# Nanobody substitutions against a deazaflavin-dependent oxidoreductase

The target is a nitroreductase family deazaflavin-dependent oxidoreductase from the Terrabacteria group.

Target sequence: MAQIPDDLAAANRKLIGEFRAAGRSLPGRPLLLLTTTGARTGTARTTPMMYVRLDDRLLVIASAAGSPRHPDWYHNLVANPDVTVEVDGEEYRATARPADDRDALFARIEERYPFFTDHQAGVDRRIPVVELIRA

Starting nanobody, numbered sequentially: EVQLQESGGGLVQAGGSLRLSCAASGSISRFASMGWYRQAPGKQREVVAVITSRGRTKYVDSVKGRFTISRDNAKNTVYLQMNSLKPEDTAVYYCNVMDEWPPFLTEWGKGTLVTVSS

Predicted complex (target, then binder):
Amino acid sequence: MAQIPDDLAAANRKLIGEFRAAGRSLPGRPLLLLTTTGARTGTARTTPMMYVRLDDRLLVIASAAGSPRHPDWYHNLVANPDVTVEVDGEEYRATARPADDRDALFARIEERYPFFTDHQAGVDRRIPVVELIRA
Amino acid sequence: EVQLQESGGGLVQAGGSLRLSCAASGSISRFASMGWYRQAPGKQREVVAVITSRGRTKYVDSVKGRFTISRDNAKNTVYLQMNSLKPEDTAVYYCNVMDEWPPFLTEWGKGTLVTVSS
């Protein structure tokens, strides 16, 4: 069972700062920042994560490093799909949509990033794939 | 920080075998995948084989049945056994580690040259 340690939060804050200082793109790292509205608190929550582009769709994977529960940002975007995306030198509003074709997308994602296969095999939940659609 | 050290490349006759090794120094997560990629002159780097931390493997079609990827998790080392080598396998072979966390980590070795002569 995976846990998110306290040093993970500090590492994420540092990465957010580096990403923004670099002009919202880190060469060779497919990273974005996703800002959601906290489902319980109503406050903005910014999370750095990898993305995958398939067929012009911008996708994020709610794996949380193969943890047994959906990450908070997934719960947040289900509750409020209006999000902010920082990616490829831009910042824009988007609608977050859990993908209806999740299995087909996940199979293609696993081909590129095989560690997701181990993540999925290690949990009972079906790891969501979320599409980010520019508003 | 992770650093990758490849070894085992060299010159071999067609039909021969080589075994590549790559040791990772530093901390990698228990979910990290490791792999081998290759780049021939004038071509893009292509995947050769990948192995997950739980031992699942994938191979490019052109090497299936000839190459075997394996790993030793205790040593953070990945291996590529290359049998029945062909001149078209000539390339610089790169070790890779990929990890979703911290989002997203990929590190590459400096490469080891494999030359397959006729």

All structures and changes in binding described here are computed, and none has been confirmed by measurement.

## F31M and P103K

In the starting binder, our first baseline, F31 of CDR1 rests on target H119. P103 of CDR3 lies against target L15 and P48, and its backbone hydrogen-bonds to R29.

With both substitutions, the complex is predicted to be looser, and the baseline stays. No reliable pose emerges. Lysine could cost the loop proline's rigidity while bringing a positive charge near target R29, but F31M may also contribute.

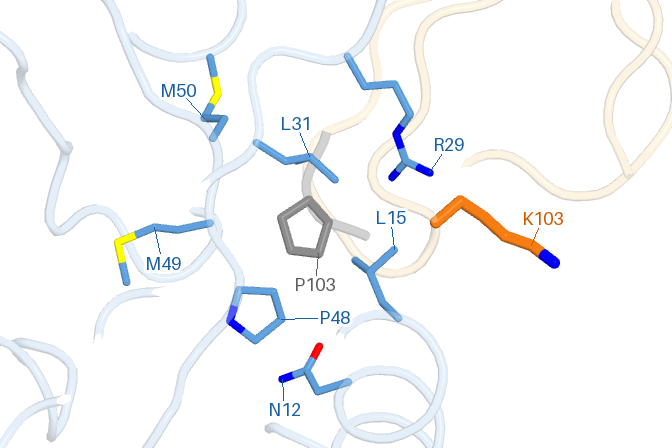
P103K on the earlier design's pose near target L15, R29 and P48, with the old side chain gray, the new one orange and target residues blue. Throughout, dashed lines are the polar contacts of just the one model drawn; only those that persist from model to model count as bonds in the text.

## F31L, M98L and L105T

Binder F31 contacts target H119, while M98 in CDR3 sits against Y113 and F115. Binder L105 has no consistent contact.

The predicted interface improves, and this variant becomes the baseline. Binder L31 loses steady contact, L98 keeps target Y113, and T105 grazes R29. The pose also shifts, rearranging CDR2: T52 gains target F115, R56 forms a salt bridge with D118, and K58 reaches P114. In exchange, binder S53 gives up its hydrogen bonds to D118, and T52 no longer packs against that residue, though it keeps its hydrogen bond. The gain may come from this reseating, which cannot be assigned to any one substitution.

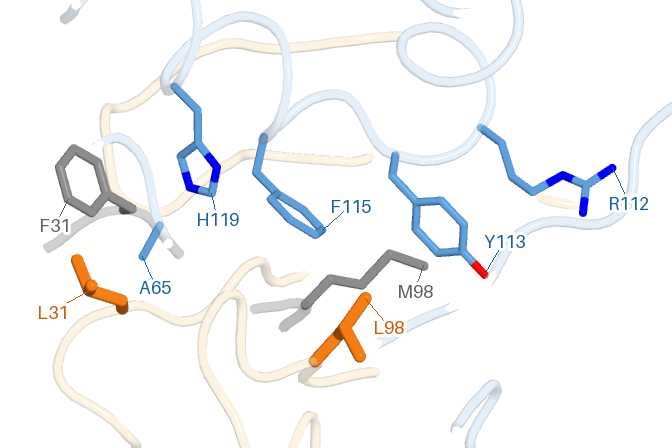
M98L and F31L with target Y113, F115 and H119.

## T52Q

Binder T52, in CDR2, nestles against target P114 and F115 and hydrogen-bonds to D118.

T52Q is predicted to be a far worse binder and is dropped. The model cannot place it with confidence. Threonine offers a methyl group and a hydroxyl close to the backbone, which suits two rings beside a carboxylate. Glutamine can also donate a hydrogen bond, but probably holds its donor too far out.

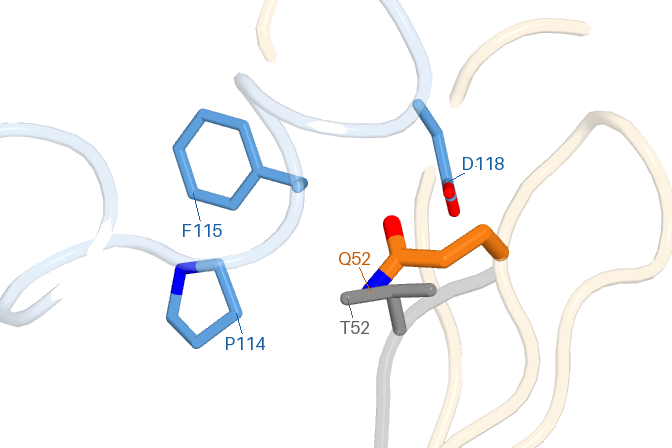
T52Q with target P114, F115 and D118.

## P102K and F104W

Both positions lie in CDR3. In the baseline, P102 only brushes target N12, and F104 lies on M49 and M50.

Predicted binding moves upward, and both substitutions are carried forward. K102 has no steady partner, whereas W104 spreads across target L15, R29, P30, L31, M49 and M50, a largely nonpolar patch well suited to an aromatic ring. Binder P103 leaves L15 for M50 and F115, and binder E107 gains a salt bridge to R29. The larger ring could be responsible, but so could a loop that settles differently without P102.

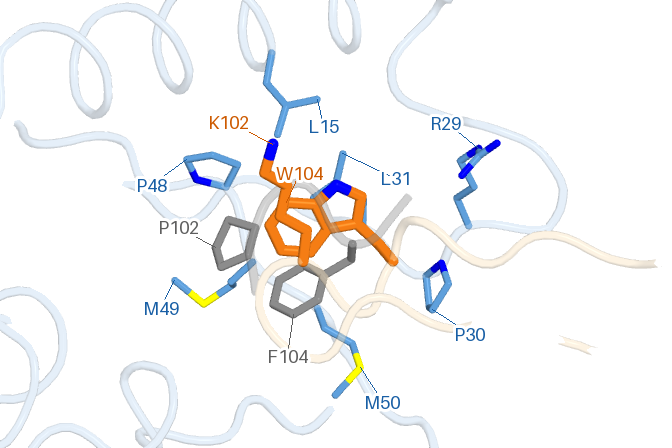
F104W and P102K with target L15, R29, P30, L31, M49 and M50.

## W104V

Binder W104 covers the patch formed by target L15, R29, P30, L31, M49 and M50.

The valine complex is likely far looser than the baseline, which is retained. There is no dependable pose. Hydrophobicity alone seems insufficient here, since a short, branched side chain probably cannot span the surface that a ring covers.

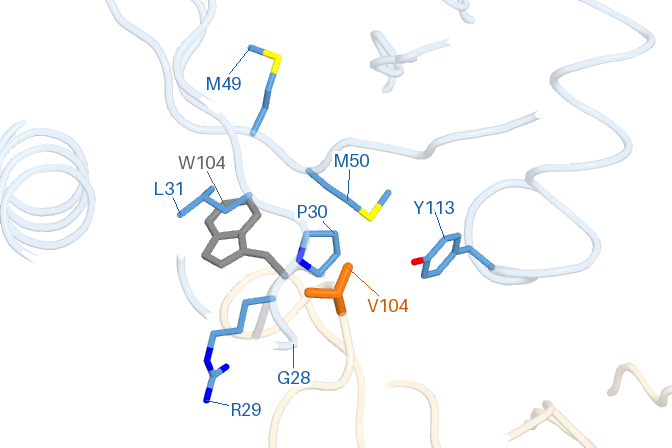
W104V on the earlier design's pose, near target R29, P30, L31, M49 and M50.

## E100M, W104F and T105L

In CDR3, E100 leans on target F115, W104 occupies the patch around M49 and M50, and T105 just reaches R29.

The modelled interface is far worse, so none of these substitutions is kept. The variant has no convincing placement. It loses a charge, shrinks a ring and restores a leucine all in one loop, and this comparison cannot separate those effects.

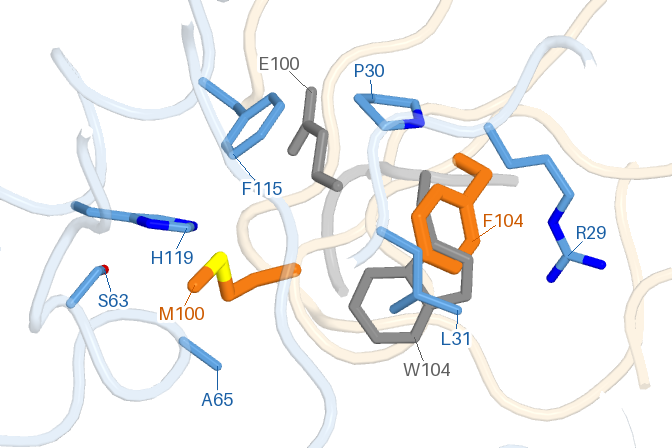
W104F and E100M with target R29, P30, L31, A65 and F115.

## L98W

Binder L98 now contacts both target Y113 and F115.

L98W is expected to be a far poorer binder, and leucine stays. No trustworthy pose is found. Two aromatic neighbors might seem to invite a third, but the rigid indole is probably too bulky for the space that leucine fills.

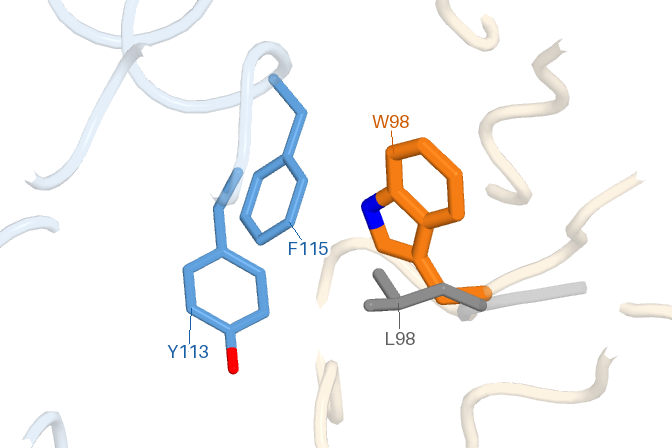
L98W with target Y113 and F115.

## S33D, L98R and P103R

Binder S33, in CDR1, skims target F115. L98 lies against Y113 and F115, and P103 against M50 and F115.

Predicted binding falls steeply, leaving the baseline unchanged. The model settles on no clear pose. All three substitutions put charge around the same target phenylalanine, and burying those charges would plausibly be costly, although their separate contributions are unknown.

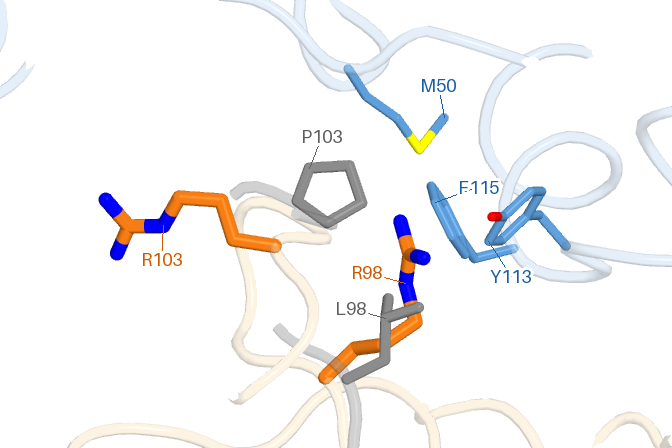
P103R and L98R on the earlier design's pose, with target M50, Y113 and F115.

## E100I

The only steady contact of binder E100 is with target F115.

With isoleucine, the complex is predicted to be much looser, and the substitution is discarded. The pose becomes uncertain. The contacts do not explain this, since isoleucine should suit a phenylalanine. Branching near the backbone may disturb CDR3, or the carboxylate may matter in some less direct way.

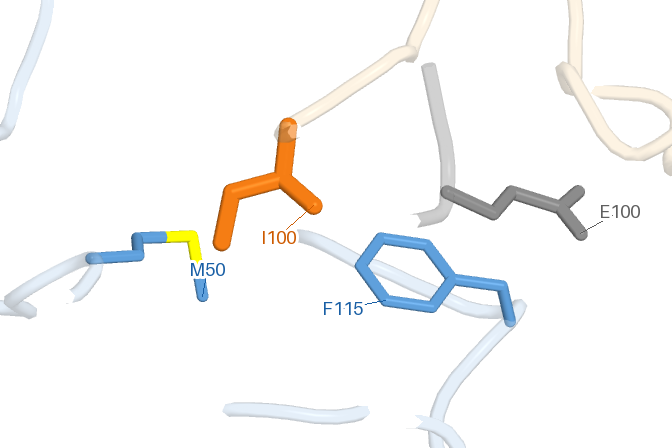
E100I on the earlier design's pose, with target M50 and F115.

## W104F

This substitution is made alone, at the tryptophan that contacts target L15, R29, P30, L31, M49 and M50.

The predicted interface is about as good as the baseline's, and W104 is retained. Phenylalanine keeps all those partners except R29, and the salt bridge from binder E107 to R29 also disappears. Neither contact seems essential.

This variant is effectively P102K without F104W, which suggests that the earlier gain owes much to P102K, perhaps through loop shape. It also points to E100M or T105L as the likelier trouble in the triple variant containing W104F.

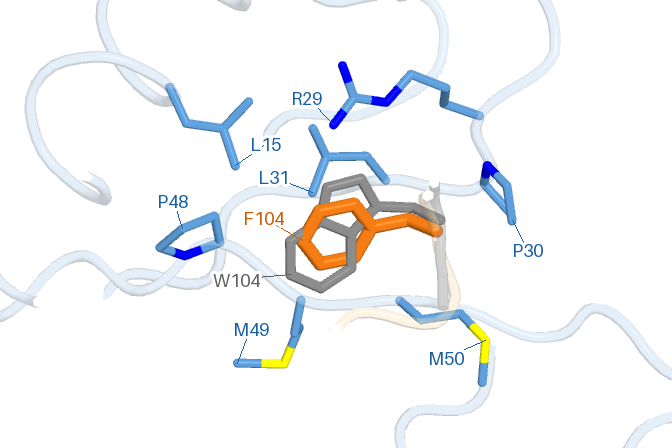
W104F with target L15, R29, P30, L31, M49 and M50.

## R54K and R56K

In CDR2, R54 rests on target D118, while R56 contacts T117 and D118 and forms a salt bridge with the latter.

The double lysine variant is predicted to be a worse binder and is set aside. K54 still touches D118, but K56 keeps only T117, and the salt bridge is gone. Since charge is conserved, the loss may reflect arginine's longer reach and its flat guanidinium group, which pairs well with a carboxylate. Neither substitution is tested alone.

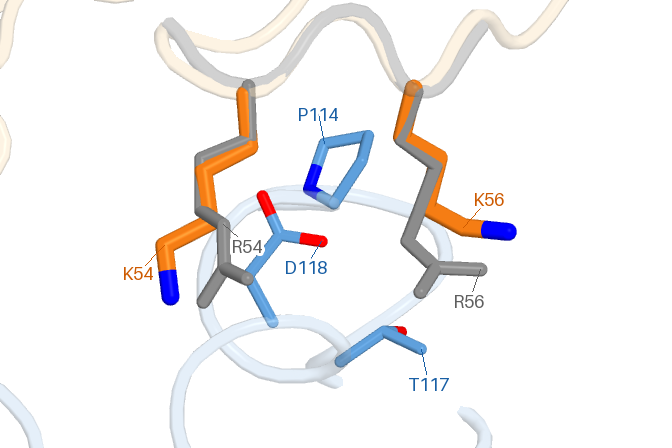
R56K and R54K with target P114, T117 and D118.

## R56N, E100S and T105A

Binder R56 contacts target T117 and pairs with D118, E100 lies on F115, and T105 lightly touches R29.

Computed binding drops sharply, and the baseline holds. No reliable pose is obtained. Asparagine cannot form the salt bridge, and serine offers little surface to F115. Either could matter, and a contribution from T105A cannot be excluded.

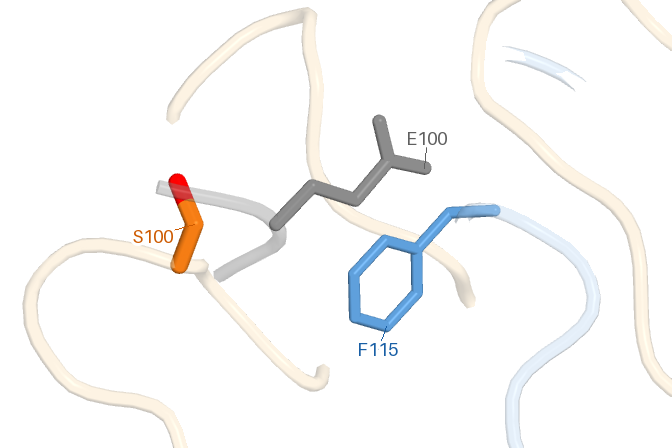
E100S on the earlier design's pose, with target F115.

## W104D

Here aspartate replaces the binder ring that lies across target L15, R29, P30, L31, M49 and M50.

The complex is likely looser than the baseline, so tryptophan stays. The pose shifts, and D104 leaves the patch to contact and hydrogen-bond with target Y113. Binder L31 gains target H119, and S53 recovers its hydrogen bonds to D118. Meanwhile, binder T52 loses F115, and K58 loses E111 and P114. The new contacts apparently do not repay the lost packing, though this alternative pose may explain why aspartate fares less badly than valine.

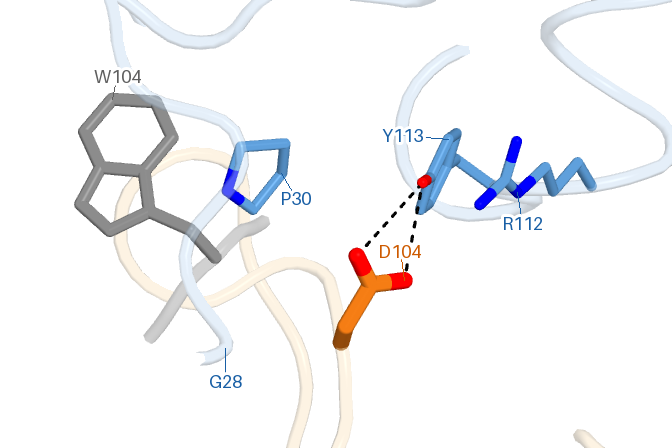
W104D with the old binder laid onto the new pose, near target G28, P30, R112 and Y113.

## T52E and P103R

Binder T52 touches target P114 and F115 and hydrogen-bonds to D118, while P103 sits on M50 and F115.

The interface is predicted to be far worse, and both substitutions are dropped. The binder has no well-defined placement. Glutamate would face the like charge of D118, and arginine would replace a compact ring on a nonpolar surface. Either could be enough.

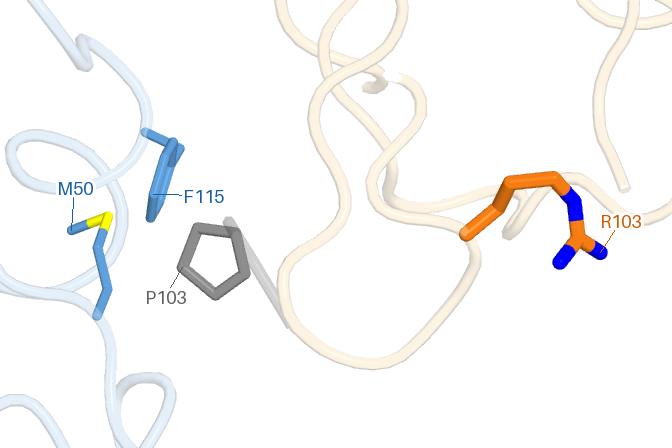
P103R on the earlier design's pose, with target M50 and F115.

## L98Y and W104Y

Binder L98 meets target Y113 and F115, and W104 spans L15, R29, P30, L31, M49 and M50.

The two tyrosines give a weaker predicted binder, and the baseline remains. Y98 keeps both partners, while Y104 loses R29 and P30. Crowding at 98 would agree with the L98W result, but a hydroxyl on the nonpolar patch at 104 is also a plausible cost.

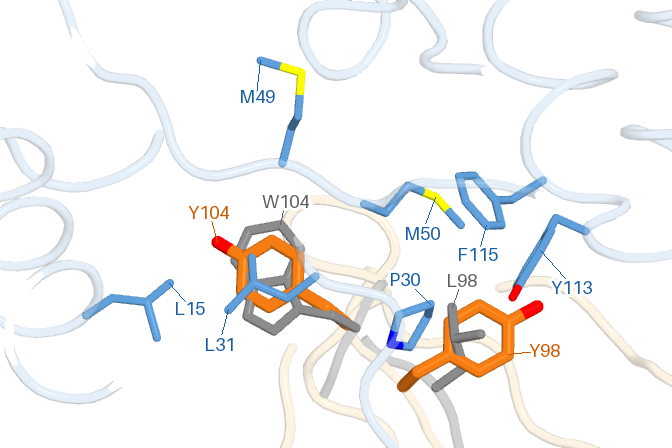
W104Y and L98Y with target L15, P30, L31, M49, M50, Y113 and F115.

## L98K

Lysine replaces the binder leucine that rests against target Y113 and F115.

Predicted binding moves downward, and the substitution is not kept. K98 holds Y113 but loses F115. Farther away, binder K58 loses target E111, and the salt bridge from binder E107 to R29 breaks. Lysine's aliphatic stem can probably supply some of the packing, but its charged tip seems poorly suited to this spot.

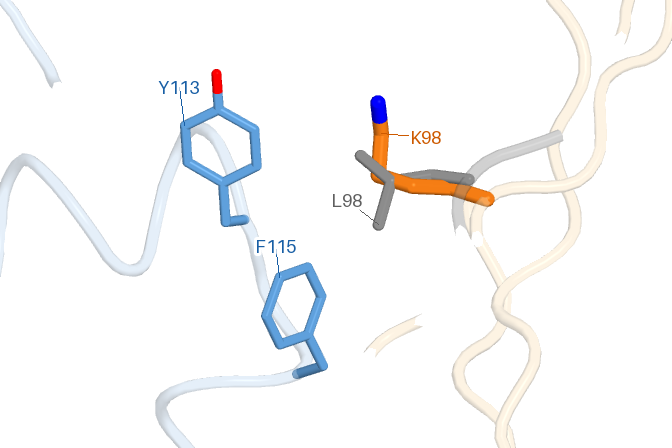
L98K with target Y113 and F115.

## T52N and E100R

Binder T52 combines contacts to target P114 and F115 with a hydrogen bond to D118, and E100 also touches F115.

The modelled complex is far looser, so the baseline is unchanged. No credible pose appears. Asparagine lacks threonine's methyl group, and arginine reverses the charge at 100. Both positions have already proved sensitive to single substitutions, so either may be responsible.

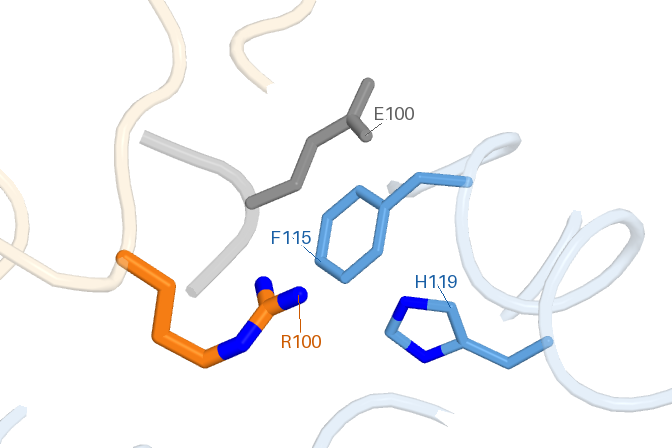
E100R on the earlier design's pose, with target F115 and H119.

## W101I

Binder W101, in CDR3, lies against target A65.

The predicted interface improves, and W101I becomes the baseline. Isoleucine only grazes A65, so added contact does not explain the gain. Removing a bulky ring with little to pack against may let the loop sit more comfortably.

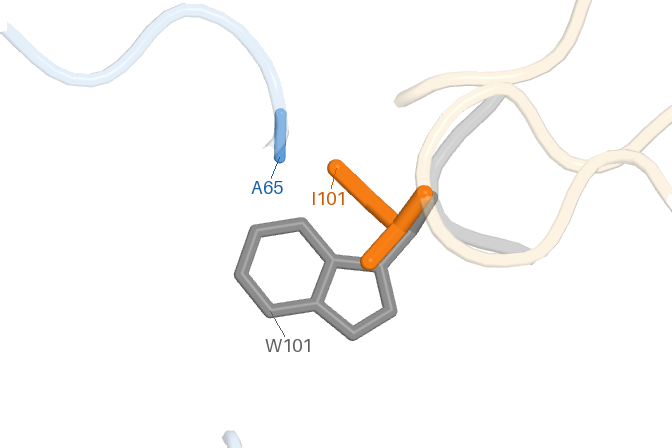
W101I with target A65.

## The resulting design and what the target favors

The best design carries F31L, M98L, W101I, P102K, F104W and L105T. It is predicted to bind far better than the starting nanobody, with a confidently modelled interface.

Final sequence: EVQLQESGGGLVQAGGSLRLSCAASGSISRLASMGWYRQAPGKQREVVAVITSRGRTKYVDSVKGRFTISRDNAKNTVYLQMNSLKPEDTAVYYCNVLDEIKPWTTEWGKGTLVTVSS

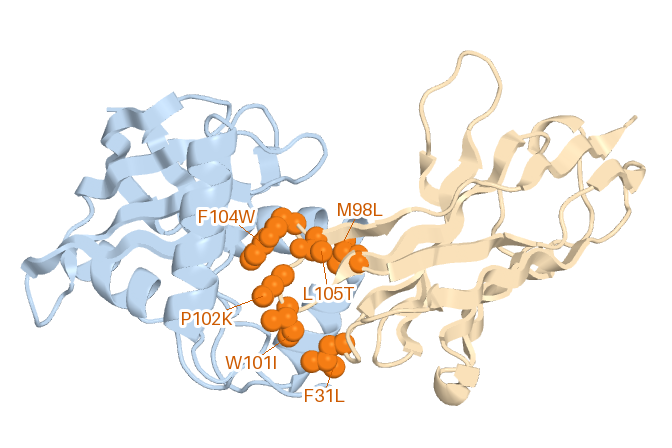
The whole final complex, with the target pale blue, the binder pale orange and side chains that differ from the start as orange spheres.

The predictions favor a binder that grips the target's helical stretch from E111 to D118 and covers the nonpolar patch around M49 and M50. In CDR2, they favor the small threonine at 52, which meets target P114, F115 and D118 at once, and the arginines at 54 and 56, with R56 forming the salt bridge to D118. Binder V50 and K58 add packing on P114.

In CDR3, they favor a medium-sized aliphatic residue at 98 against target Y113 and F115, and tryptophan or phenylalanine at 104. Binder E100 and P103 flank target F115 and appear worth keeping, although the need for glutamate is unexplained and P103 is only ever replaced alongside other residues. Isoleucine at 101 and lysine at 102 are favored despite making little contact.

The predictions disfavor longer polar side chains at 52, large rings or positive charge at 98, and small or acidic residues at 104. More generally, they argue against adding charge around target F115 or giving up the salt bridge to D118.